Designing a nanobody against a YlxR domain protein

An aspartate, set in a loop among other acidic and polar residues, marks this site on the YlxR domain-containing protein from Mogibacterium. Strands and a lysine-bearing helix complete the surface. All structures and binding outcomes here are computational predictions, and none has been measured.

Target sequence: MALNENREPMRRCIGCRSSHPKGEMFRFTCQGMEIHEDITGNDEGRGVYLCKSKSCIEYARKNRAFNRAYKRAIDDKCLSELLGKMLEKTRR

Starting nanobody: EVQLVESGGGLVQTGDSLRLSCAASGSSSSFDSMAWFRQAPGKQRELVARVYSSGITSYADFAKVRFTISRDTAKQTVYLQMSSLRPEDTAVYYCAVVTLWGVYWGQGTQVTVSS

Predicted starting complex, target first:
């Protein structure tokens, strides 16, 4: 069955593991050993996605989802700070 | 609130170099990165280069060889060194300060590369 290539791309959340439109999620990239939010949507590299929800962010923290997704050394302090910022963005 | 002042644009010839500067002021907000974007006539604005608060840099593919982003943290200033300029680099270059809550843009500086 041919897919409609004009549809907004779907990506799997590393938290809930459900697929959602790319634009409904936070996008992250790995630059060196650091994970950063791709706030402008323009960063090069493999993207990893997370729903804009507290539960998905907490799951990713507890289960080290970013470490598993990138399978390389990650700066844990940077990641901890990032996830704190992501939780702030969802406290609405 | 963050105010951005860009400088260094102009008309140059193919093969020339230019250094763009962007000074940020009013920096009471936390920032994630500073970046350069460009927009050519009839095209969408595109990322050129980014420097994160940690000092790590990232580049668009077209910029990796010819352009270098750098930051003077003491002056809250970001630079874009452009070398071996080509006519296709002609664009308005925008400085951006990316924060957790949004993006602040400069007014843009025109770079025109003649053949």
């Amino acid at each position: 069955m041919a897919l409609n290539e004009n549809r907004e791309p779907m990506r799997r959340c590393i938290g809930c593991r459900s697929s959602h439109p790319k634009g409904e999620m936070f996008r992250f990239t790995c630059q060196g050993m650091e994970i950063h939010e791709d706030i402008t949507g323009n960063d090069e590299g493999r993207g990893v996605y997370l729903c804009k929800s507290k539960s998905c962010i907490e799951y990713a923290r507890k289960n080290r989802a970013f470490n598993r997704a990138y399978k390389r050394a990650i700066d844990d302090k940077c990641l901890s700070e990032l996830l704190g910022k992501m939780l702030e963005k969802t406290r609405r | 609130e963050v105010q951005l002042v860009e400088s260094g644009g102009g008309l140059v010839q193919t093969g020339d170099s230019l250094r763009l500067s962007c000074a940020a002021s009013g920096s009471s907000s936390s920032f994630d990165s500073m970046a350069w974007f460009r927009q050519a006539p009839g095209k969408q604005r595109e990322l050129v280069a980014r420097v994160y608060s940690s000092g790590i840099t990232s580049y668009a593919d077209f910029a990796k060889v010819r352009f270098t982003i750098s930051r003077d943290t003491a002056k809250q200033t970001v630079y874009l060194q452009m070398s071996s300029l080509r006519p296709e680099d002609t664009a308005v270059y925008y400085c951006a300060v990316v924060t957790l809550w949004g993006v602040y843009w400069g007014q843009g500086t025109q770079v025109t590369v003649s053949s």

Numbering is sequential along each chain and follows no antibody scheme. At the start, the binder's CDR2 meets target strand residues Q31, E34 and H36 and the loop aspartate, D43. CDR3 reaches target I39 and the helix at K85 and K89, while framework residues cover target T40 and N42. Each step edits the binder and is compared with the parent sequence, the best design so far.

Step 1. Y52S/L100R/V103S is predicted to bind far more weakly. In the parent sequence, Y52 of CDR2 packs against target Q31 and H36 and hydrogen-bonds to D43. In CDR3, L100 lies against target K85 and K89, and V103 grazes T40. The variant has no reliable docking position. Losing the ring and putting arginine beside lysines could both hurt, but the effects cannot be separated.

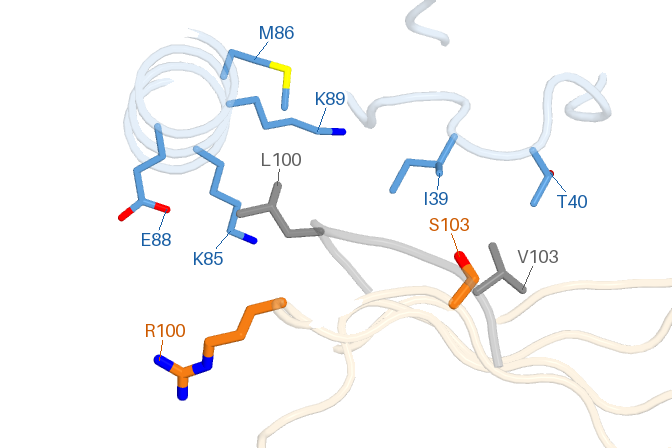
L100R and V103S laid onto the earlier pose near target I39, T40, K85 and K89, with old side chains gray, new ones orange and target residues blue. Each close-up shows one of several predicted models, with close polar atoms joined by dashes; the description keeps to bonds found in a majority of the models.

Step 2. S54G/S58A/L100F gives a much poorer predicted binder. Glycine removes the CDR2 hydroxyl that bonds to target E34, alanine replaces a serine that only brushes Q31, and phenylalanine puts a rigid ring where leucine met the helix. With no dependable model of the complex, the responsible edit is unclear.

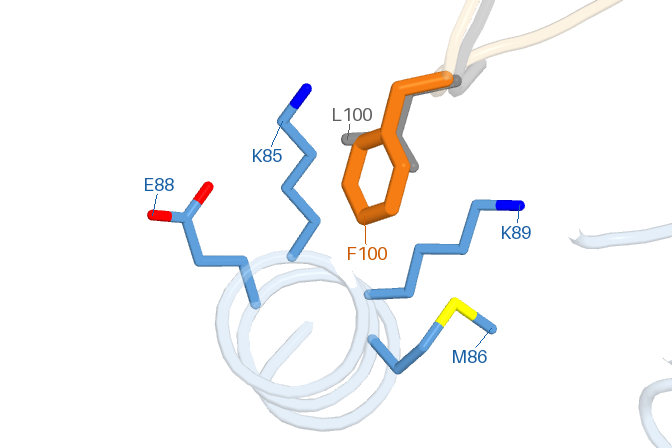
L100F beside target K85, M86, E88 and K89.

Step 3. Y52A is expected to be a far weaker binder. Alanine can neither cover target Q31 and H36 nor reach D43, and the nanobody no longer settles convincingly on the target. Because this edit stands alone, it suggests that the tyrosine is an anchor. Its loss could also be enough to explain step 1.

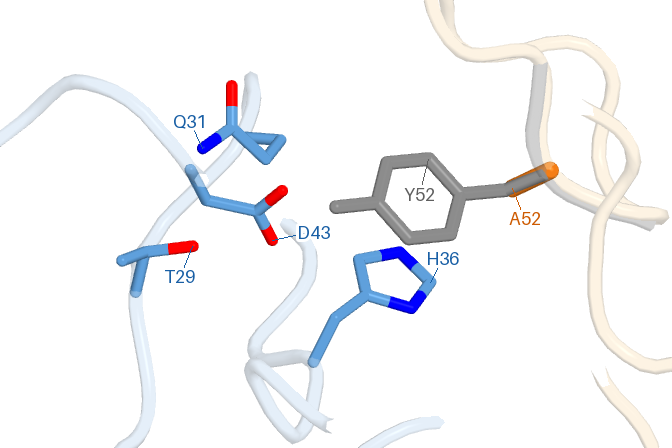
Y52A laid onto the earlier pose near target Q31, H36 and D43.

Step 4. L100W is predicted to bind more tightly and is carried forward. Tryptophan keeps leucine's packing on target K85 and K89 and its backbone hydrogen bond to K89, and also reaches L82 and M86. Binder V98 gains contact with target T40. The broad indole probably helps by covering hydrophobic helix surface that leucine could not reach.

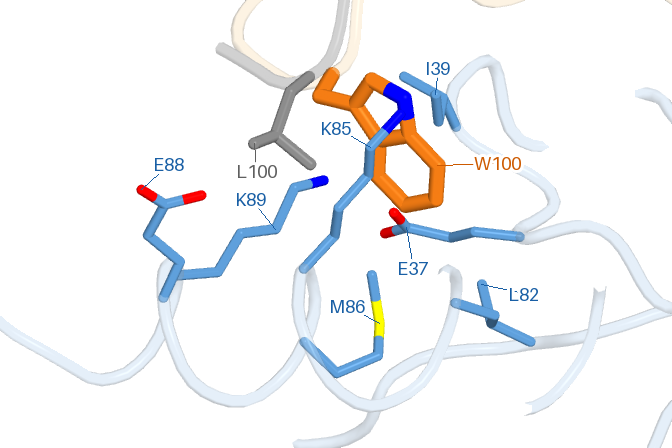
L100W among target L82, K85, M86 and K89.

Step 5. R50H makes a much poorer predicted binder. The CDR2 arginine forms a salt bridge with target D43 and a hydrogen bond to T40, whereas the histidine variant cannot be placed with confidence. Histidine is shorter and mostly uncharged at neutral pH, so it likely lacks the reach and charge that this acidic loop calls for.

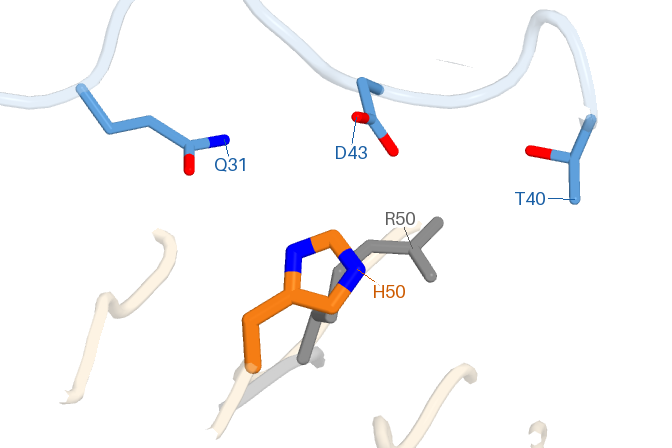
R50H near target Q31, T40 and D43.

Step 6. With I56N/S58T/W100Y, the nanobody is predicted to bind far more weakly. In CDR2, N56 trades packing on target E34 for hydrogen bonds to E34 and the Q31 backbone, and T58 bonds to and packs against Q31. Y100 keeps most of the helix contacts but loses L82. Reduced hydrophobic burial may outweigh the new bonds, which must compete with water, although the contacts hardly explain so large a drop.

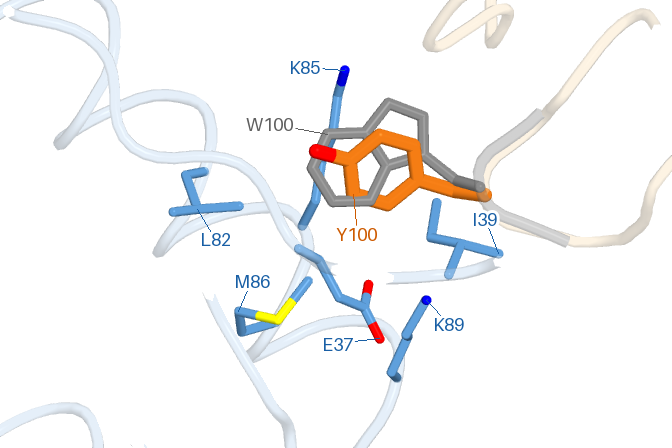
W100Y beside target L82, K85, M86 and K89.

Step 7. V98I/W100P/W101F, all in CDR3, is expected to be a much weaker binder. I98 holds target I39 but loses T40, P100 retains only the backbone bond to K89, and F101 keeps K89 while losing E88. Hydrogen bonds from binder R50 to target T40 and from framework D61 to target E44 also disappear. Uncovering the helix is a plausible cause, and proline may reshape the loop too.

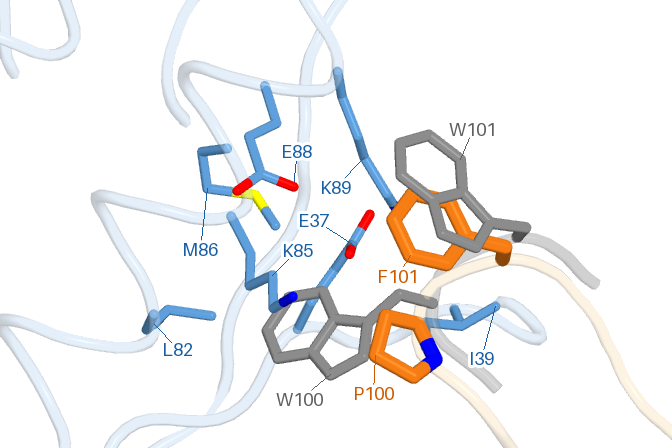
W100P and W101F near target L82, K85, M86, E88 and K89.

Step 8. T57E leaves predicted binding about the same. This CDR2 threonine only skims target Q31, and glutamate makes no lasting contact. The position seems peripheral enough to tolerate a negative charge, and the parent sequence stays.

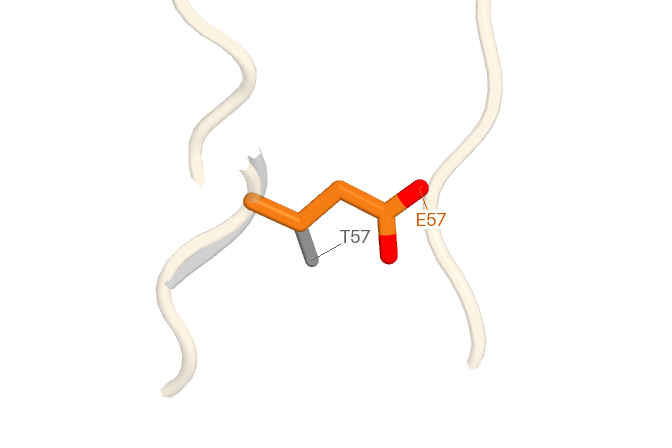
T57E, with no target residue close enough to be drawn.

Step 9. W101R is predicted to bind more weakly. Tryptophan rests against target E88 and K89, while arginine finds no stable partner, even with that glutamate nearby. Charged residues also have nonpolar stems, and a flat ring probably suits these better than a flexible cation does.

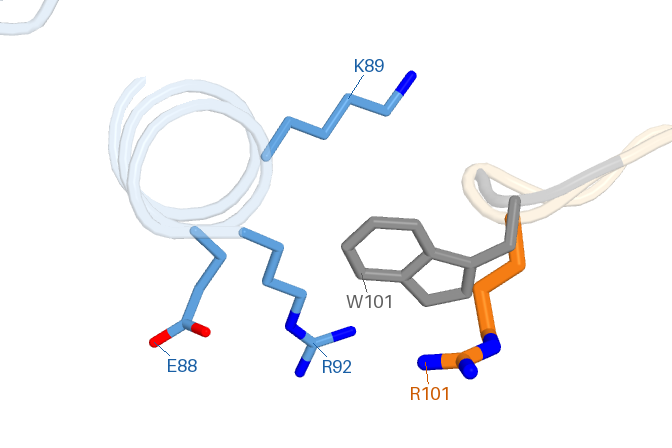
W101R near target E88, K89 and R92.

Step 10. I56T/V98T yields a poorer predicted binder. T56 still packs on target E34 and adds a hydrogen bond to it, while T98 keeps I39 but loses T40. In CDR1, binder D32 leaves target I39 for a salt bridge with K85. Binder L47 and R50 gain packing on target D43, but the R50 bond to T40 and the D61 bond to E44 go. As in step 6, new polar contacts do not guarantee a gain, perhaps because burying polar groups has a cost.

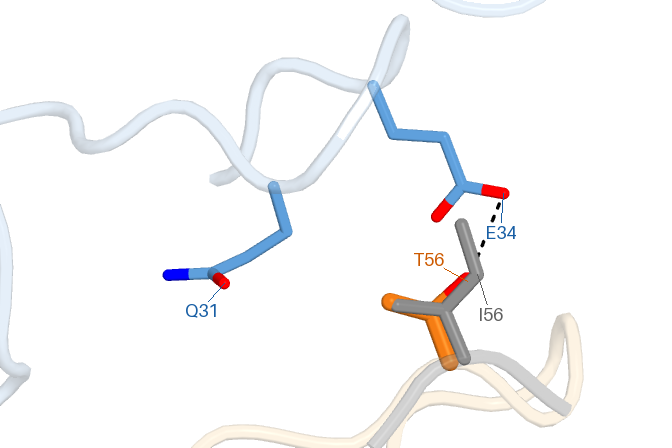
I56T beside target Q31 and E34.

Step 11. Y52F is expected to be a weaker binder. The ring packs on target H36 and Q31, but without a hydroxyl it cannot bond to D43. Binder R50 and V98 also lose their links to target T40, and D61 loses its bond to E44. The drop is milder than with alanine, suggesting that ring and hydroxyl each contribute.

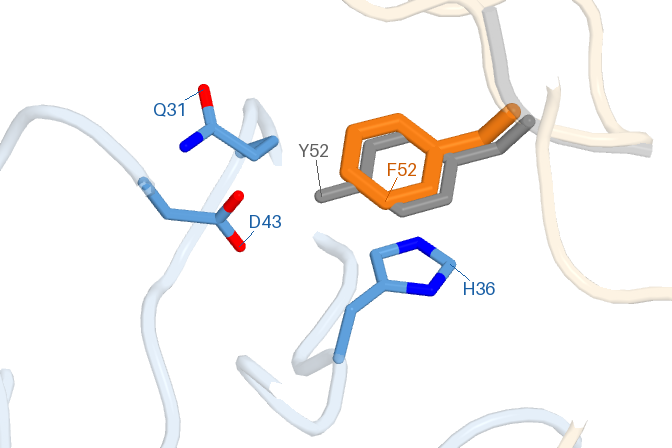
Y52F among target Q31, H36 and D43.

Step 12. R50T/Y52L/S54N is predicted to bind far more weakly. These CDR2 edits remove both the charge and the hydroxyl that engage target D43, and replace the serine bonded to E34. No trustworthy complex emerges. The result fits the single edits at 50 and 52, but says little about asparagine at 54.

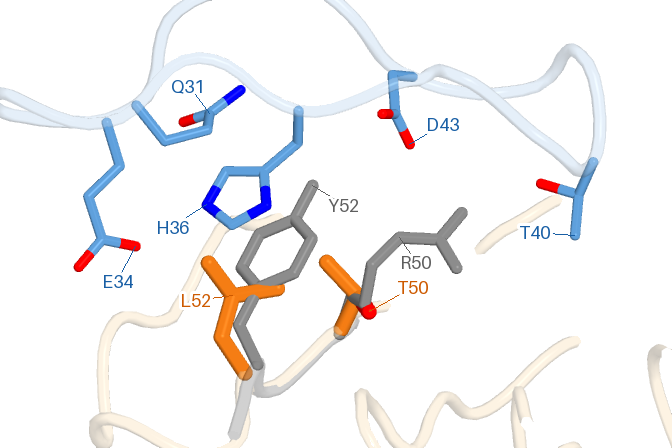
Y52L and R50T laid onto the earlier pose near target Q31, H36, T40 and D43.

Step 13. Y52F/V98T is a poorer predicted binder. F52 again lacks the bond to target D43, and T98 touches I39 but not T40. Among other shifts, binder W100 exchanges target M86 for E88, and V103 takes up I39 as D32 leaves it. Since Y52F alone already lowers predicted binding, the threonine's own effect is uncertain.

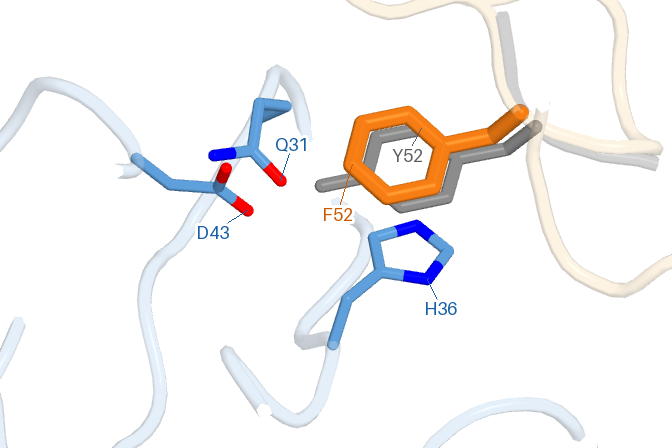
Y52F beside target Q31, H36 and D43.

Step 14. R50K/I56V/S58Q is expected to be a stronger binder and becomes the parent sequence. K50 preserves the salt bridge to target D43, though not the bond to T40, and V56 packs on both Q31 and E34. Where serine made only glancing contact, Q58 packs on target Q31 and D43 and hydrogen-bonds to D43 and the E44 backbone. Binder A60 meets target E44 as D61 loses its bond there. Glutamine's reach into the loop is an attractive explanation, but no variant isolates it.

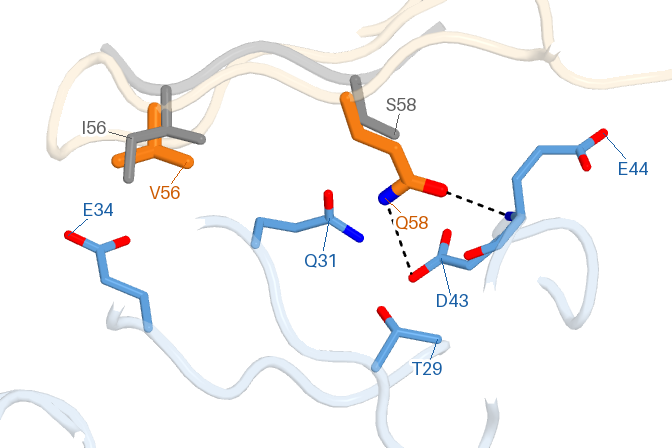
S58Q and I56V near target Q31, E34, D43 and E44.

Step 15. D32E/V98M is predicted to bind more tightly, and both edits are kept. Aspartate packed on target I39, while the longer E32 hydrogen-bonds to H36. M98 gives up valine's packing on target I39 and T40, retaining only a faint touch on I39. Binder V103 now covers I39, Y52 and W101 gain target Q31 and E88 respectively, and A60 leaves E44. The benefit may come from the new bond, the repacking or both.

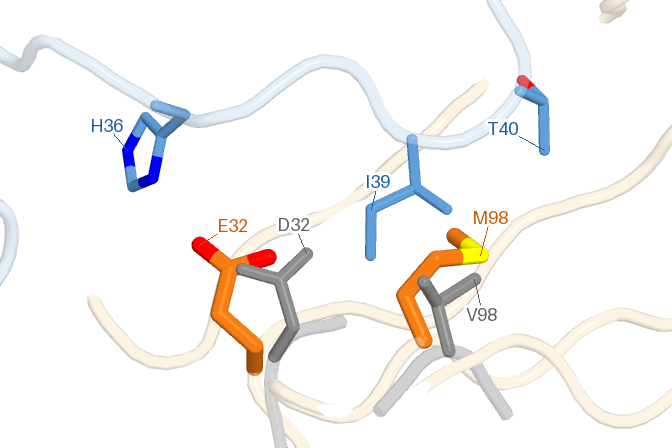
D32E and V98M near target H36, I39 and T40.

Step 16. E32L/Y52L/W100E produces a much poorer predicted binder. The leucine side chains cannot form the hydrogen bonds to target H36 and D43. Glutamate replaces an indole that by now packs on target E81, L82, K85 and M86, putting charge against a partly hydrophobic patch. The variant has no credible bound arrangement, and any of these edits could contribute.

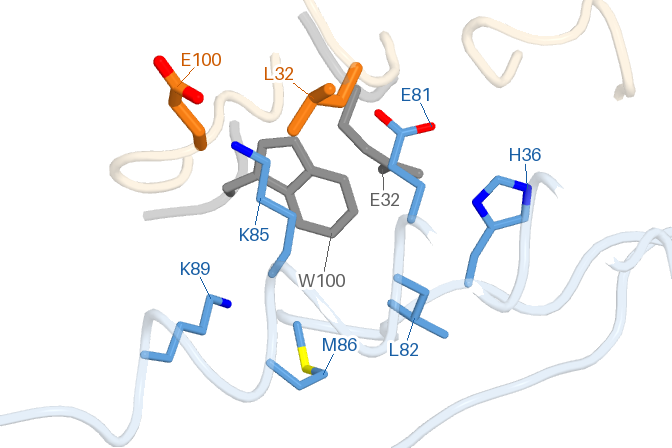
W100E and E32L laid onto the earlier pose near target H36, E81, L82, K85 and M86.

Step 17. Y52D/Y59P is expected to be a far weaker binder. Aspartate removes the ring from target Q31 and H36 and would bring negative charge near D43. Y59 only grazes target E44, but proline could distort the backbone beside Q58. The docking is again unreliable, as in every variant without an aromatic ring at 52.

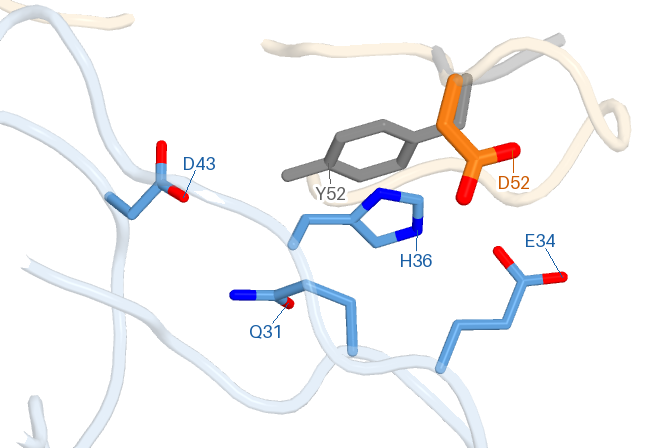
Y52D laid onto the earlier pose near target Q31, E34, H36 and D43.

The best design overall comes from step 15 and carries D32E/R50K/I56V/S58Q/V98M/L100W. It is predicted to bind far more tightly than the starting nanobody, with a confidently modelled interface.

Final nanobody: EVQLVESGGGLVQTGDSLRLSCAASGSSSSFESMAWFRQAPGKQRELVAKVYSSGVTQYADFAKVRFTISRDTAKQTVYLQMSSLRPEDTAVYYCAVMTWWGVYWGQGTQVTVSS

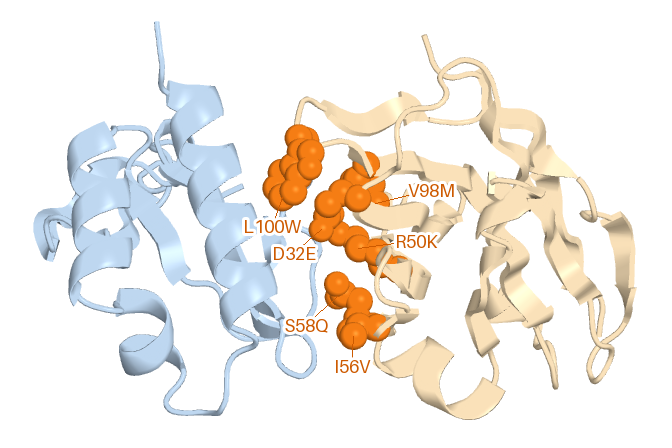
The final complex, with the target pale blue, the binder pale orange and side chains that differ from the start as orange spheres.

The predictions favor a binder that surrounds target D43 with complementary groups while covering the helix with large rings. The clearest preferences are tyrosine at 52, which packs on the strands and bonds to D43, a long positive side chain at 50, and tryptophans at 100 and 101. Glutamine at 58, valine at 56, glutamate at 32 and methionine at 98 belong to favored combinations, so their individual value is less certain. The best design also retains S54 against target E34, and framework F37 and L47 against target N42.

The predictions argue against losing the ring or hydroxyl at 52, removing the charge at 50, or replacing the helix-facing tryptophans with smaller or charged residues. They also give no support to making positions 56 and 98 polar, even when that adds a hydrogen bond.